A histidine on a helix, flanked by nonpolar side chains and lying near a strand, marks this site on a bacterial isochorismatase family protein. The binder is an 83-residue minibinder. All structures and outcomes here come from computed predictions, and none has been measured.

Target sequence: MSRTALLVIDVQNDYFPQGKMALFGAEQALKHINRLEADFIKNAQPIIYIQHSAKQAQATFFEEGTEGAELHAGLQINQDPIIIEKHYPNSFFETNLKQVLDQLKVERLVISGMMTHMCVDATSRAAAELD

Starting binder: GDLAYRFTVNGETLEIPVRDVLLLVMEVGPRRRDPDGERIYELRMRFRLADGSRVDVVAIARDSDFRDEDFNFENARLERVER

Folding the sequences together gives this model.
Amino acid sequence: MSRTALLVIDVQNDYFPQGKMALFGAEQALKHINRLEADFIKNAQPIIYIQHSAKQAQATFFEEGTEGAELHAGLQINQDPIIIEKHYPNSFFETNLKQVLDQLKVERLVISGMMTHMCVDATSRAAAELD
Amino acid sequence: GDLAYRFTVNGETLEIPVRDVLLLVMEVGPRRRDPDGERIYELRMRFRLADGSRVDVVAIARDSDFRDEDFNFENARLERVER
């Protein structure tokens, strides 16, 4: 049986209205992400949340320890979530994402989240790591 | 220029500006090697655009395609266009 994981990247408060880097349509994008979440929950497939924290002091957005860096409350996060913190655009760089995917025996990766070009970077690395 | 996803489909360019993209869902296919030994993989990209339209593109991606913020996929096909 093929195991598929959903990777939800950087759905955090600074990308939403009143955040430091608000994106056009963030709330509408969240609705679509919620449908992906519901599908994966229904099919008992794992969901992994990537949370970006900027290490640099006085970062423009996603500053470590701020409300802006918190995962958005509209995510359908269950009681025992898999959350991976990253500090660079590539979600695999200096994180345990590969180890988590290996432990879950993930064979396919469905990637969504914010901002769209960051998802492309993560996807390139995911393809290499899932070999 | 503006940041965009650019695909070559049957010799013609399809351009999707990042500013038009509400959501992108990507499925990463099995990795294989081309005749020159480079790692390639099928990448299915499902765009939901701000105007409500959907565009699904399947591209053959190379690791080198992700070196810059420009996203150019020279070997692609359209799978869905819905307005």

Each trial edits the parent sequence, meaning the best binder so far, and is judged against it.

The binder's loop residue R31 forms a salt bridge with target D131. Would R31M be a step backward? Yes, predicted binding worsens, and the model finds no reliable placement for the binder. Methionine cannot pair with a charge, which may account for the loss.

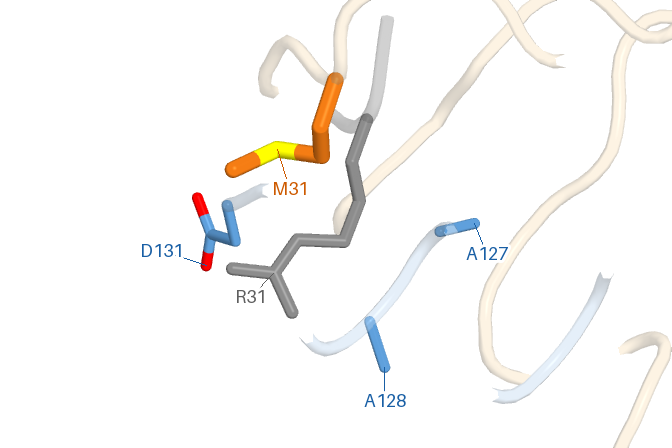
R31M near target A127, A128 and D131, with the old side chain gray, the new one orange and target residues blue. In every panel, a dashed line is a polar contact in that particular model; the description keeps to bonds found in a majority of the models.

In the binder's loops, V18 grazes target T116 and V21 rests against it, while L23 in the third strand meets target A29, H32 and I33. Would V18T, V21E and L23E tighten or loosen the grip? Loosen it greatly, by prediction, leaving the pose uncertain. Burying charges at nonpolar contacts is probably costly, though no one edit can be blamed.

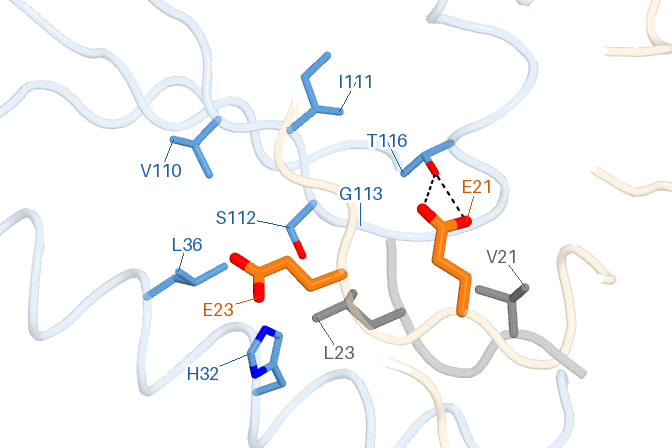
L23E and V21E with target H32, L36, S112 and T116.

The binder's F71, in a loop, lies against target H117 and V120. Which direction does binding move with F71L? Nowhere; the prediction stays about flat. Leucine keeps only V120, suggesting that the ring's contact with H117 adds little.

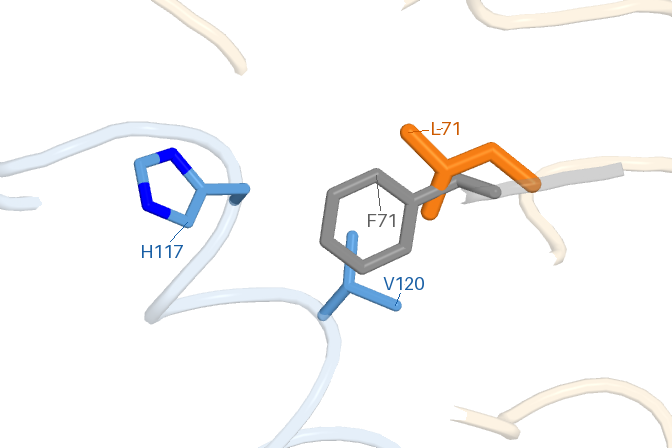
F71L beside target H117 and V120.

Binder L23 sits against the target helix at A29, H32 and I33. Would the L23W variant bind weaker than the parent sequence, or stronger? Weaker, the model suggests. Tryptophan loses I33, and the binder's neighboring L22 trades target A29 for F24. The large ring probably fits this space less well than leucine.

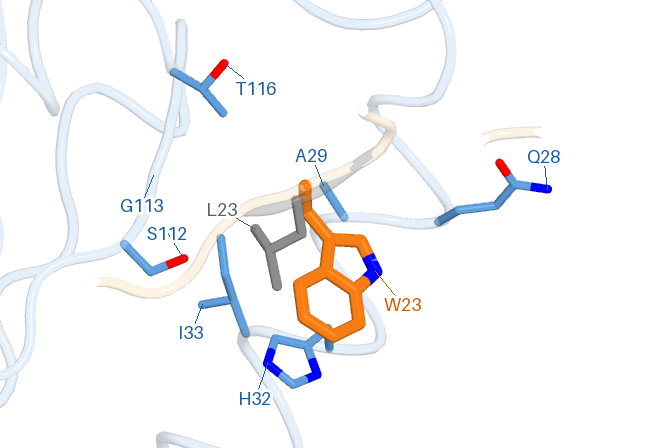
L23W with target A29, H32 and I33.

The binder's third strand pairs backbones with the target, M26 with I111 and V28 with L109. M26 also touches target V120 and T123, and V28 target A127, while the binder's helical D63 has no lasting contact. Compare the M26E, V28S, D63S variant with the parent sequence: which binds more tightly? The parent, by a wide predicted margin. The variant has no dependable pose, perhaps because polar side chains suit the nonpolar surface beside the paired strands poorly.

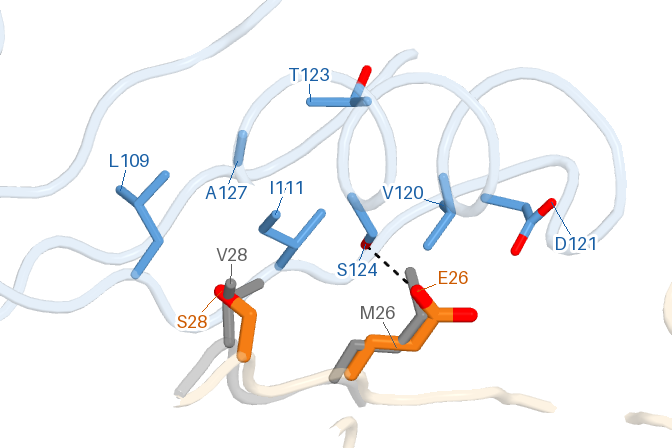
M26E and V28S with target L109, I111, V120, T123 and A127.

The binder's loop residue L3 leans on target H117. After L3R, how well does it bind? Better than before, in the prediction, so the edit is carried forward. Arginine only brushes H117, and binder R31 loses its salt bridge to target D131, which therefore seems dispensable in this design. These contacts do not explain the gain.

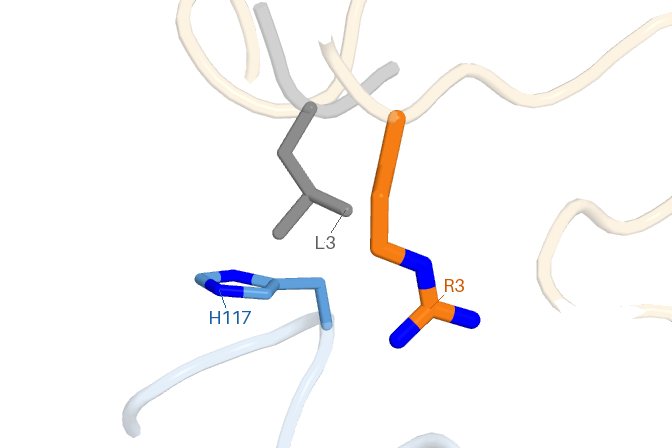
L3R beside target H117.

Binder L23 now touches target H32 and I33, and V28 pairs with target L109. R48, in the fourth strand, meets target H32 near the like-charged R35. Would L23Y, V28A and R48K be a step backward? Yes, a large one in predicted binding. Tyrosine hydrogen-bonds to H32 but loses I33, alanine keeps the backbone pairing, and lysine has no stable contact. The edits are not separable, but this is another ring at position 23 that misses I33.

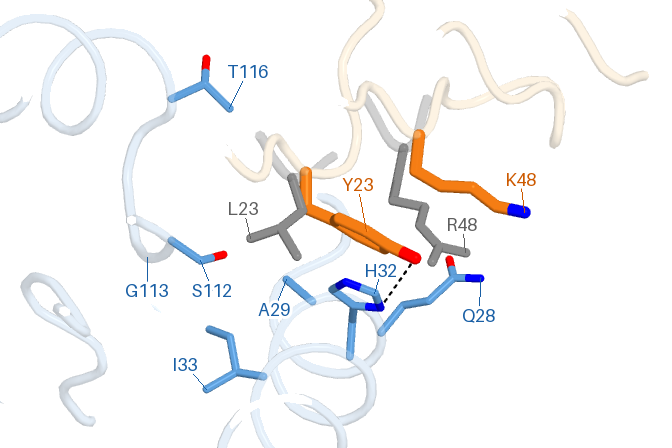
L23Y and R48K with target A29, H32 and I33.

Binder R3 skims target H117, Y5 in the first strand skims target T116 and H117, and V21 covers T116. Would R3K, Y5K and V21K tighten or loosen the grip? Loosen it sharply, the model says, with no trustworthy pose. Clustered lysines may repel one another and cover T116 poorly.

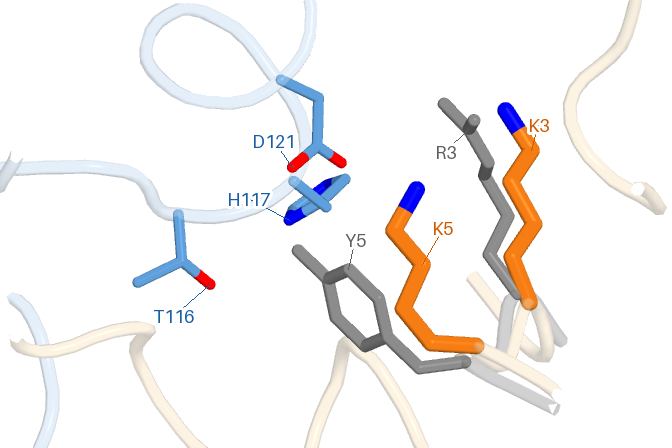
Y5K and R3K laid onto the earlier design's pose, with target T116, H117 and D121.

The binder's loop residue P30 makes glancing contact with target E107, R108 and D131. Which direction does binding move with P30R? Neither way, as computed. Arginine forms a salt bridge with E107, and binder R31 regains its bridge to D131. Exposed charge pairs may earn little because water competes for them.

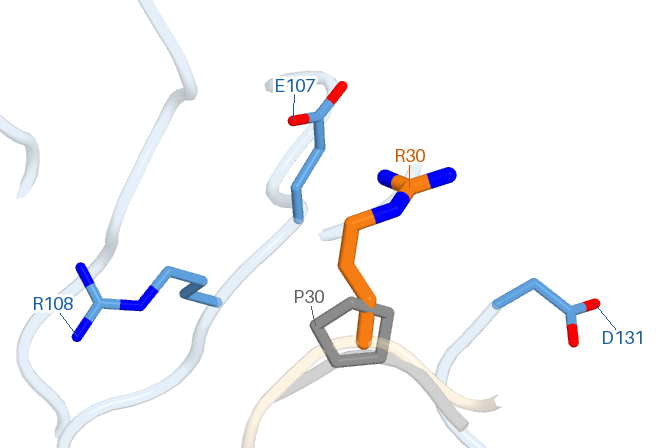
P30R near target E107, R108 and D131.

Binder L22, in the third strand, lies across target G25, Q28 and A29. Would the L22F variant bind weaker than the parent sequence, or stronger? Probably neither; the predictions are roughly equal. Phenylalanine keeps those contacts and adds target F24 and H32, so there seems to be room for a ring but no reward for it.

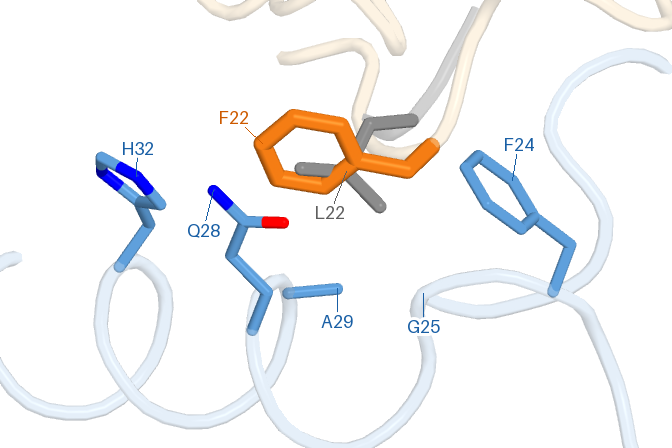
L22F with target F24, G25, Q28, A29 and H32.

At the end of the binder's third strand, G29 grazes target R108, and P30 target E107, R108 and D131. The binder's helical R67 sits near the like-charged target R125. Compare the G29P, P30L, R67E variant with the parent sequence: which binds more tightly? The variant is predicted to, and all three edits are kept. L30 nestles against target V106, E107, L109 and A127 and bonds backbone to backbone with E107. P29 lightly touches E107 and R108, and E67 lightly touches R125. Longer strand pairing, new nonpolar packing and relief of repulsion could each contribute.

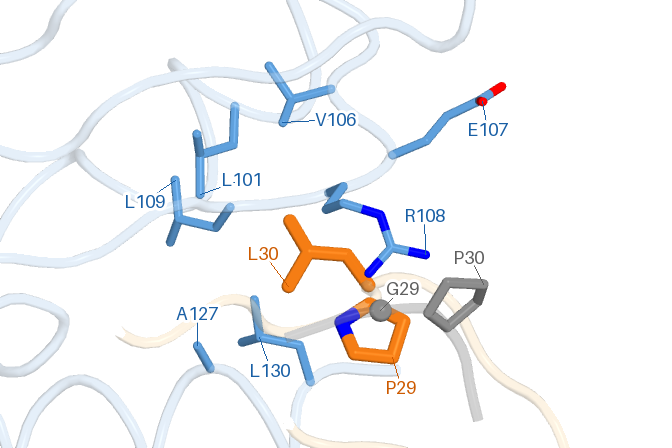
P30L and G29P, with the old binder laid onto the new pose, near target V106, E107, L109 and A127.

Binder V28 pairs with target L109 and touches target A127 and A128. Y41, in the fourth strand, also meets A128, and the backbone of loop residue E69 bonds to target R125. After V28D, Y41V and E69Y, how well does the binder bind? Far less well, by prediction. Aspartate bridges to target R108 but loses the pairing and packing, valine loses contact, and tyrosine just reaches target D121 and R125. Binder Y5 also lets go of target T116 and D121. The broken strand pairing is a plausible cause among several.

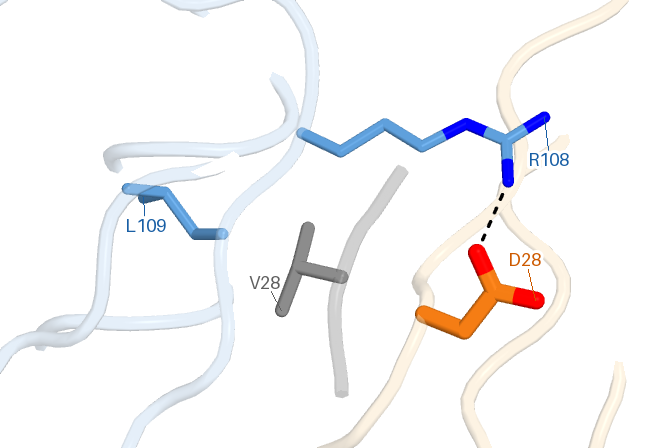
V28D, with the old binder laid onto the new pose, beside target R108 and L109.

Binder R31 now only brushes target D131, R44 in the fourth strand lies near the like-charged target R108, and loop residue D70 skims target R125. Would R31K, R44E and D70W be a step backward? No, the prediction is more like standing still. K31 grazes target E107, E44 grazes R108, and W70 grazes target D121 and R125. Binder E27 gains a salt bridge to R108, while E69 loses its bond to R125. These positions look peripheral, though effects could cancel.

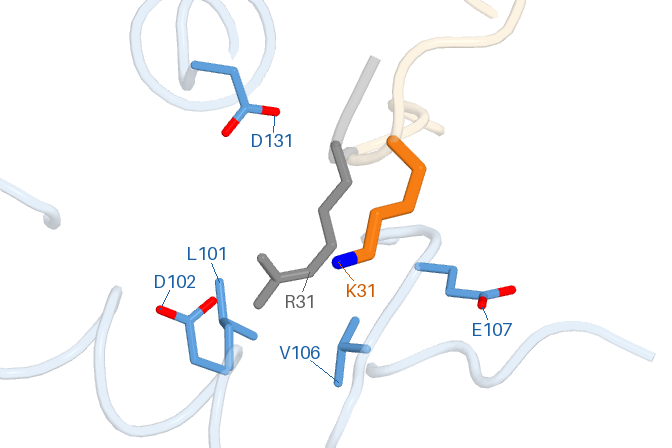
R31K near target V106, E107 and D131.

Binder P29 makes only light contact with target E107 and R108. Would P29V tighten or loosen the grip? Loosen it a great deal, as modelled. Valine has no lasting contact, binder V28 leaves target A127 and A128, and binder Y5 leaves target T116. Proline may matter by shaping the backbone where the strand ends, in a way valine cannot.

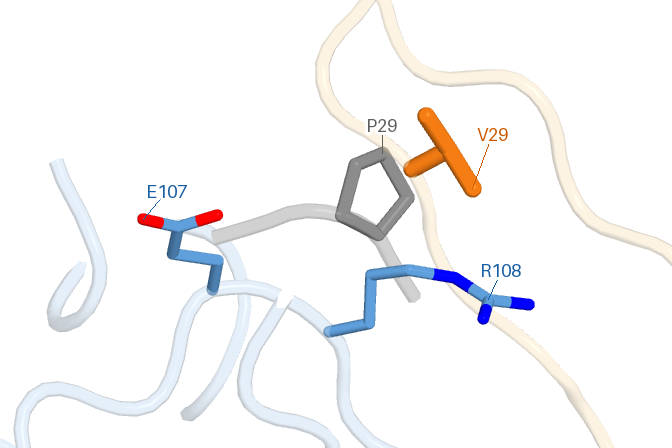
P29V beside target E107 and R108.

Along the binder's third strand, L22 covers target G25, Q28 and A29, V25 meets target L36, and M26 pairs with target I111 and touches S124. Which direction does binding move with L22Q, V25S and M26L? Steeply downward, in the model. Glutamine hydrogen-bonds to the G25 backbone and serine to target H32, while leucine keeps the pairing. Packing against Q28, A29, L36 and S124 disappears, and the new hydrogen bonds apparently cannot make up for it.

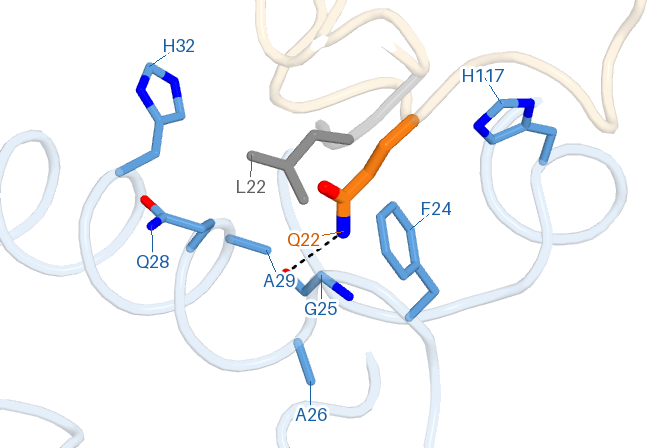
L22Q with target G25, Q28 and A29.

Binder L22 lies on target G25, Q28 and A29, E27 in the same strand on target V110, and F71 now on target D121 and R125. Would the L22I, E27D, F71P variant bind weaker than the parent sequence, or stronger? Weaker, the prediction indicates. Isoleucine keeps leucine's contacts and adds target F24, aspartate exchanges V110 for a salt bridge with target R108, and proline hardly reaches R125. Lost packing at 27 or 71 is a reasonable suspect, though neither edit is isolated.

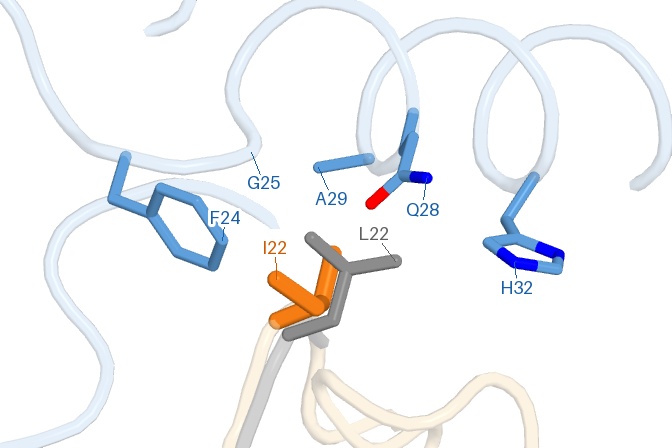
L22I with target F24, G25, Q28 and A29.

Binder L30 touches target V106, E107, L109 and A127 and pairs backbones with E107. Compare the L30N variant with the parent sequence: which binds more tightly? The parent, with a large predicted lead. Asparagine holds no steady contact and the pose shifts. Though similar in size, it is polar, which suggests that leucine's nonpolar packing anchors this end of the interface.

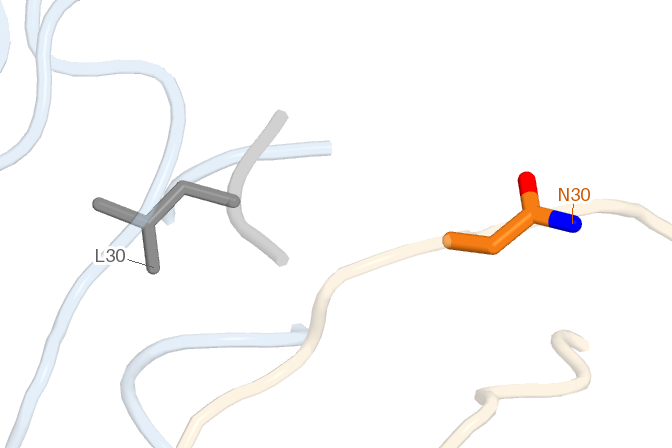
L30N, with the old binder laid onto the new pose and no target residue close enough to draw.

In the binder's fourth strand, Y41 touches target A128 and R48 target H32, while loop residue A50 skims target F24. After Y41F, R48F and A50K, how well does the binder bind? Better, the model predicts, and these edits join the parent sequence. F41 has no stable contact, F48 lies against H32, and K50 against F24. Binder L23 adds target A29 and G113, and V25 adds target S112. Snugger packing around the target helix may explain the gain, but the credit cannot be divided.

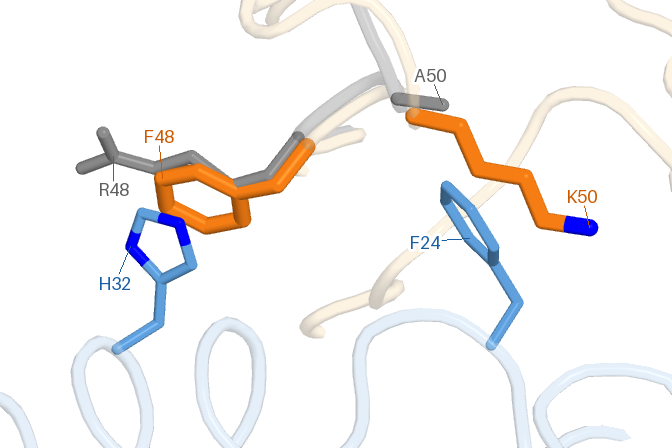
R48F and A50K with target F24 and H32.

Binder V25 sits against target L36 and S112. Would V25Y be a step backward? Yes, computed binding worsens. Tyrosine keeps both contacts and adds target V110, so lost contacts are not the explanation; the ring may be too bulky here.

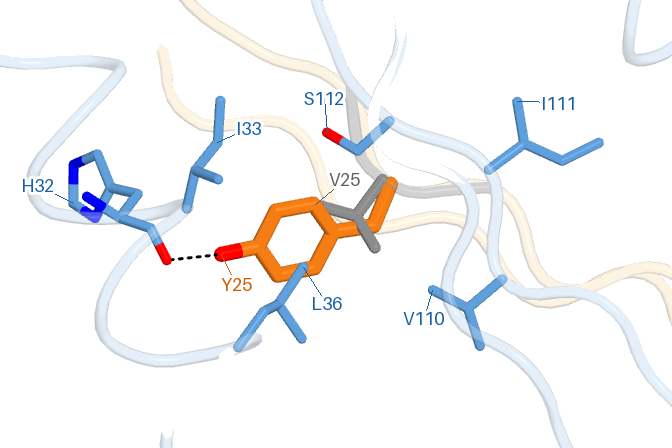
V25Y with target L36, V110 and S112.

The best design carries L3R, G29P, P30L, R67E, Y41F, R48F and A50K. It is predicted to bind far better than the starting binder, with a confidently modelled interface.

Final binder: GDRAYRFTVNGETLEIPVRDVLLLVMEVPLRRRDPDGERIFELRMRFFLKDGSRVDVVAIARDSDFEDEDFNFENARLERVER

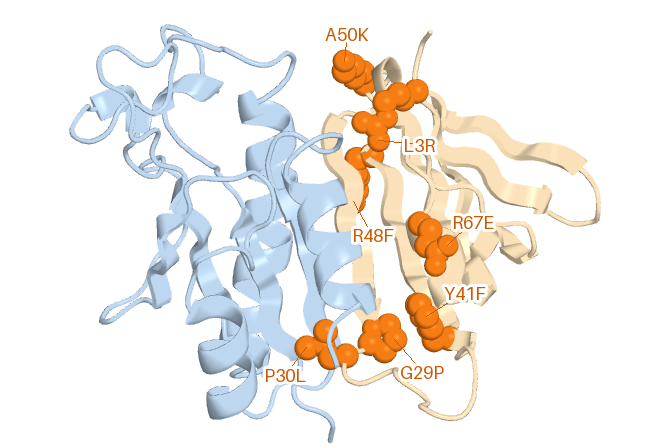
The final complex, with the target pale blue, the binder pale orange and side chains changed from the start as orange spheres.

For this target, the predictions favor a binder that pairs along its strand, with backbone bonds from binder L24, M26, V28 and L30 to target S112, I111, L109 and E107. The side chains along that stretch are best kept mostly nonpolar: leucine or phenylalanine at 22, leucine at 23 reaching target I33, compact valine at 25 against target L36, methionine at 26 and valine at 28. Proline at 29 and leucine at 30 appear to secure the end near target V106 and A127.

Around this core, the favored design places binder Y5 and V21 on target T116, F48 on target H32 and K50 on target F24. Arginine is favored at 3, and in the final model it forms a salt bridge with target D121. The predictions argue against large rings at 23 or 25, valine at 29, and polar replacements for the core's nonpolar side chains. Extra salt bridges at the rim bring no clear predicted gain and do not appear to compensate for lost packing or strand pairing.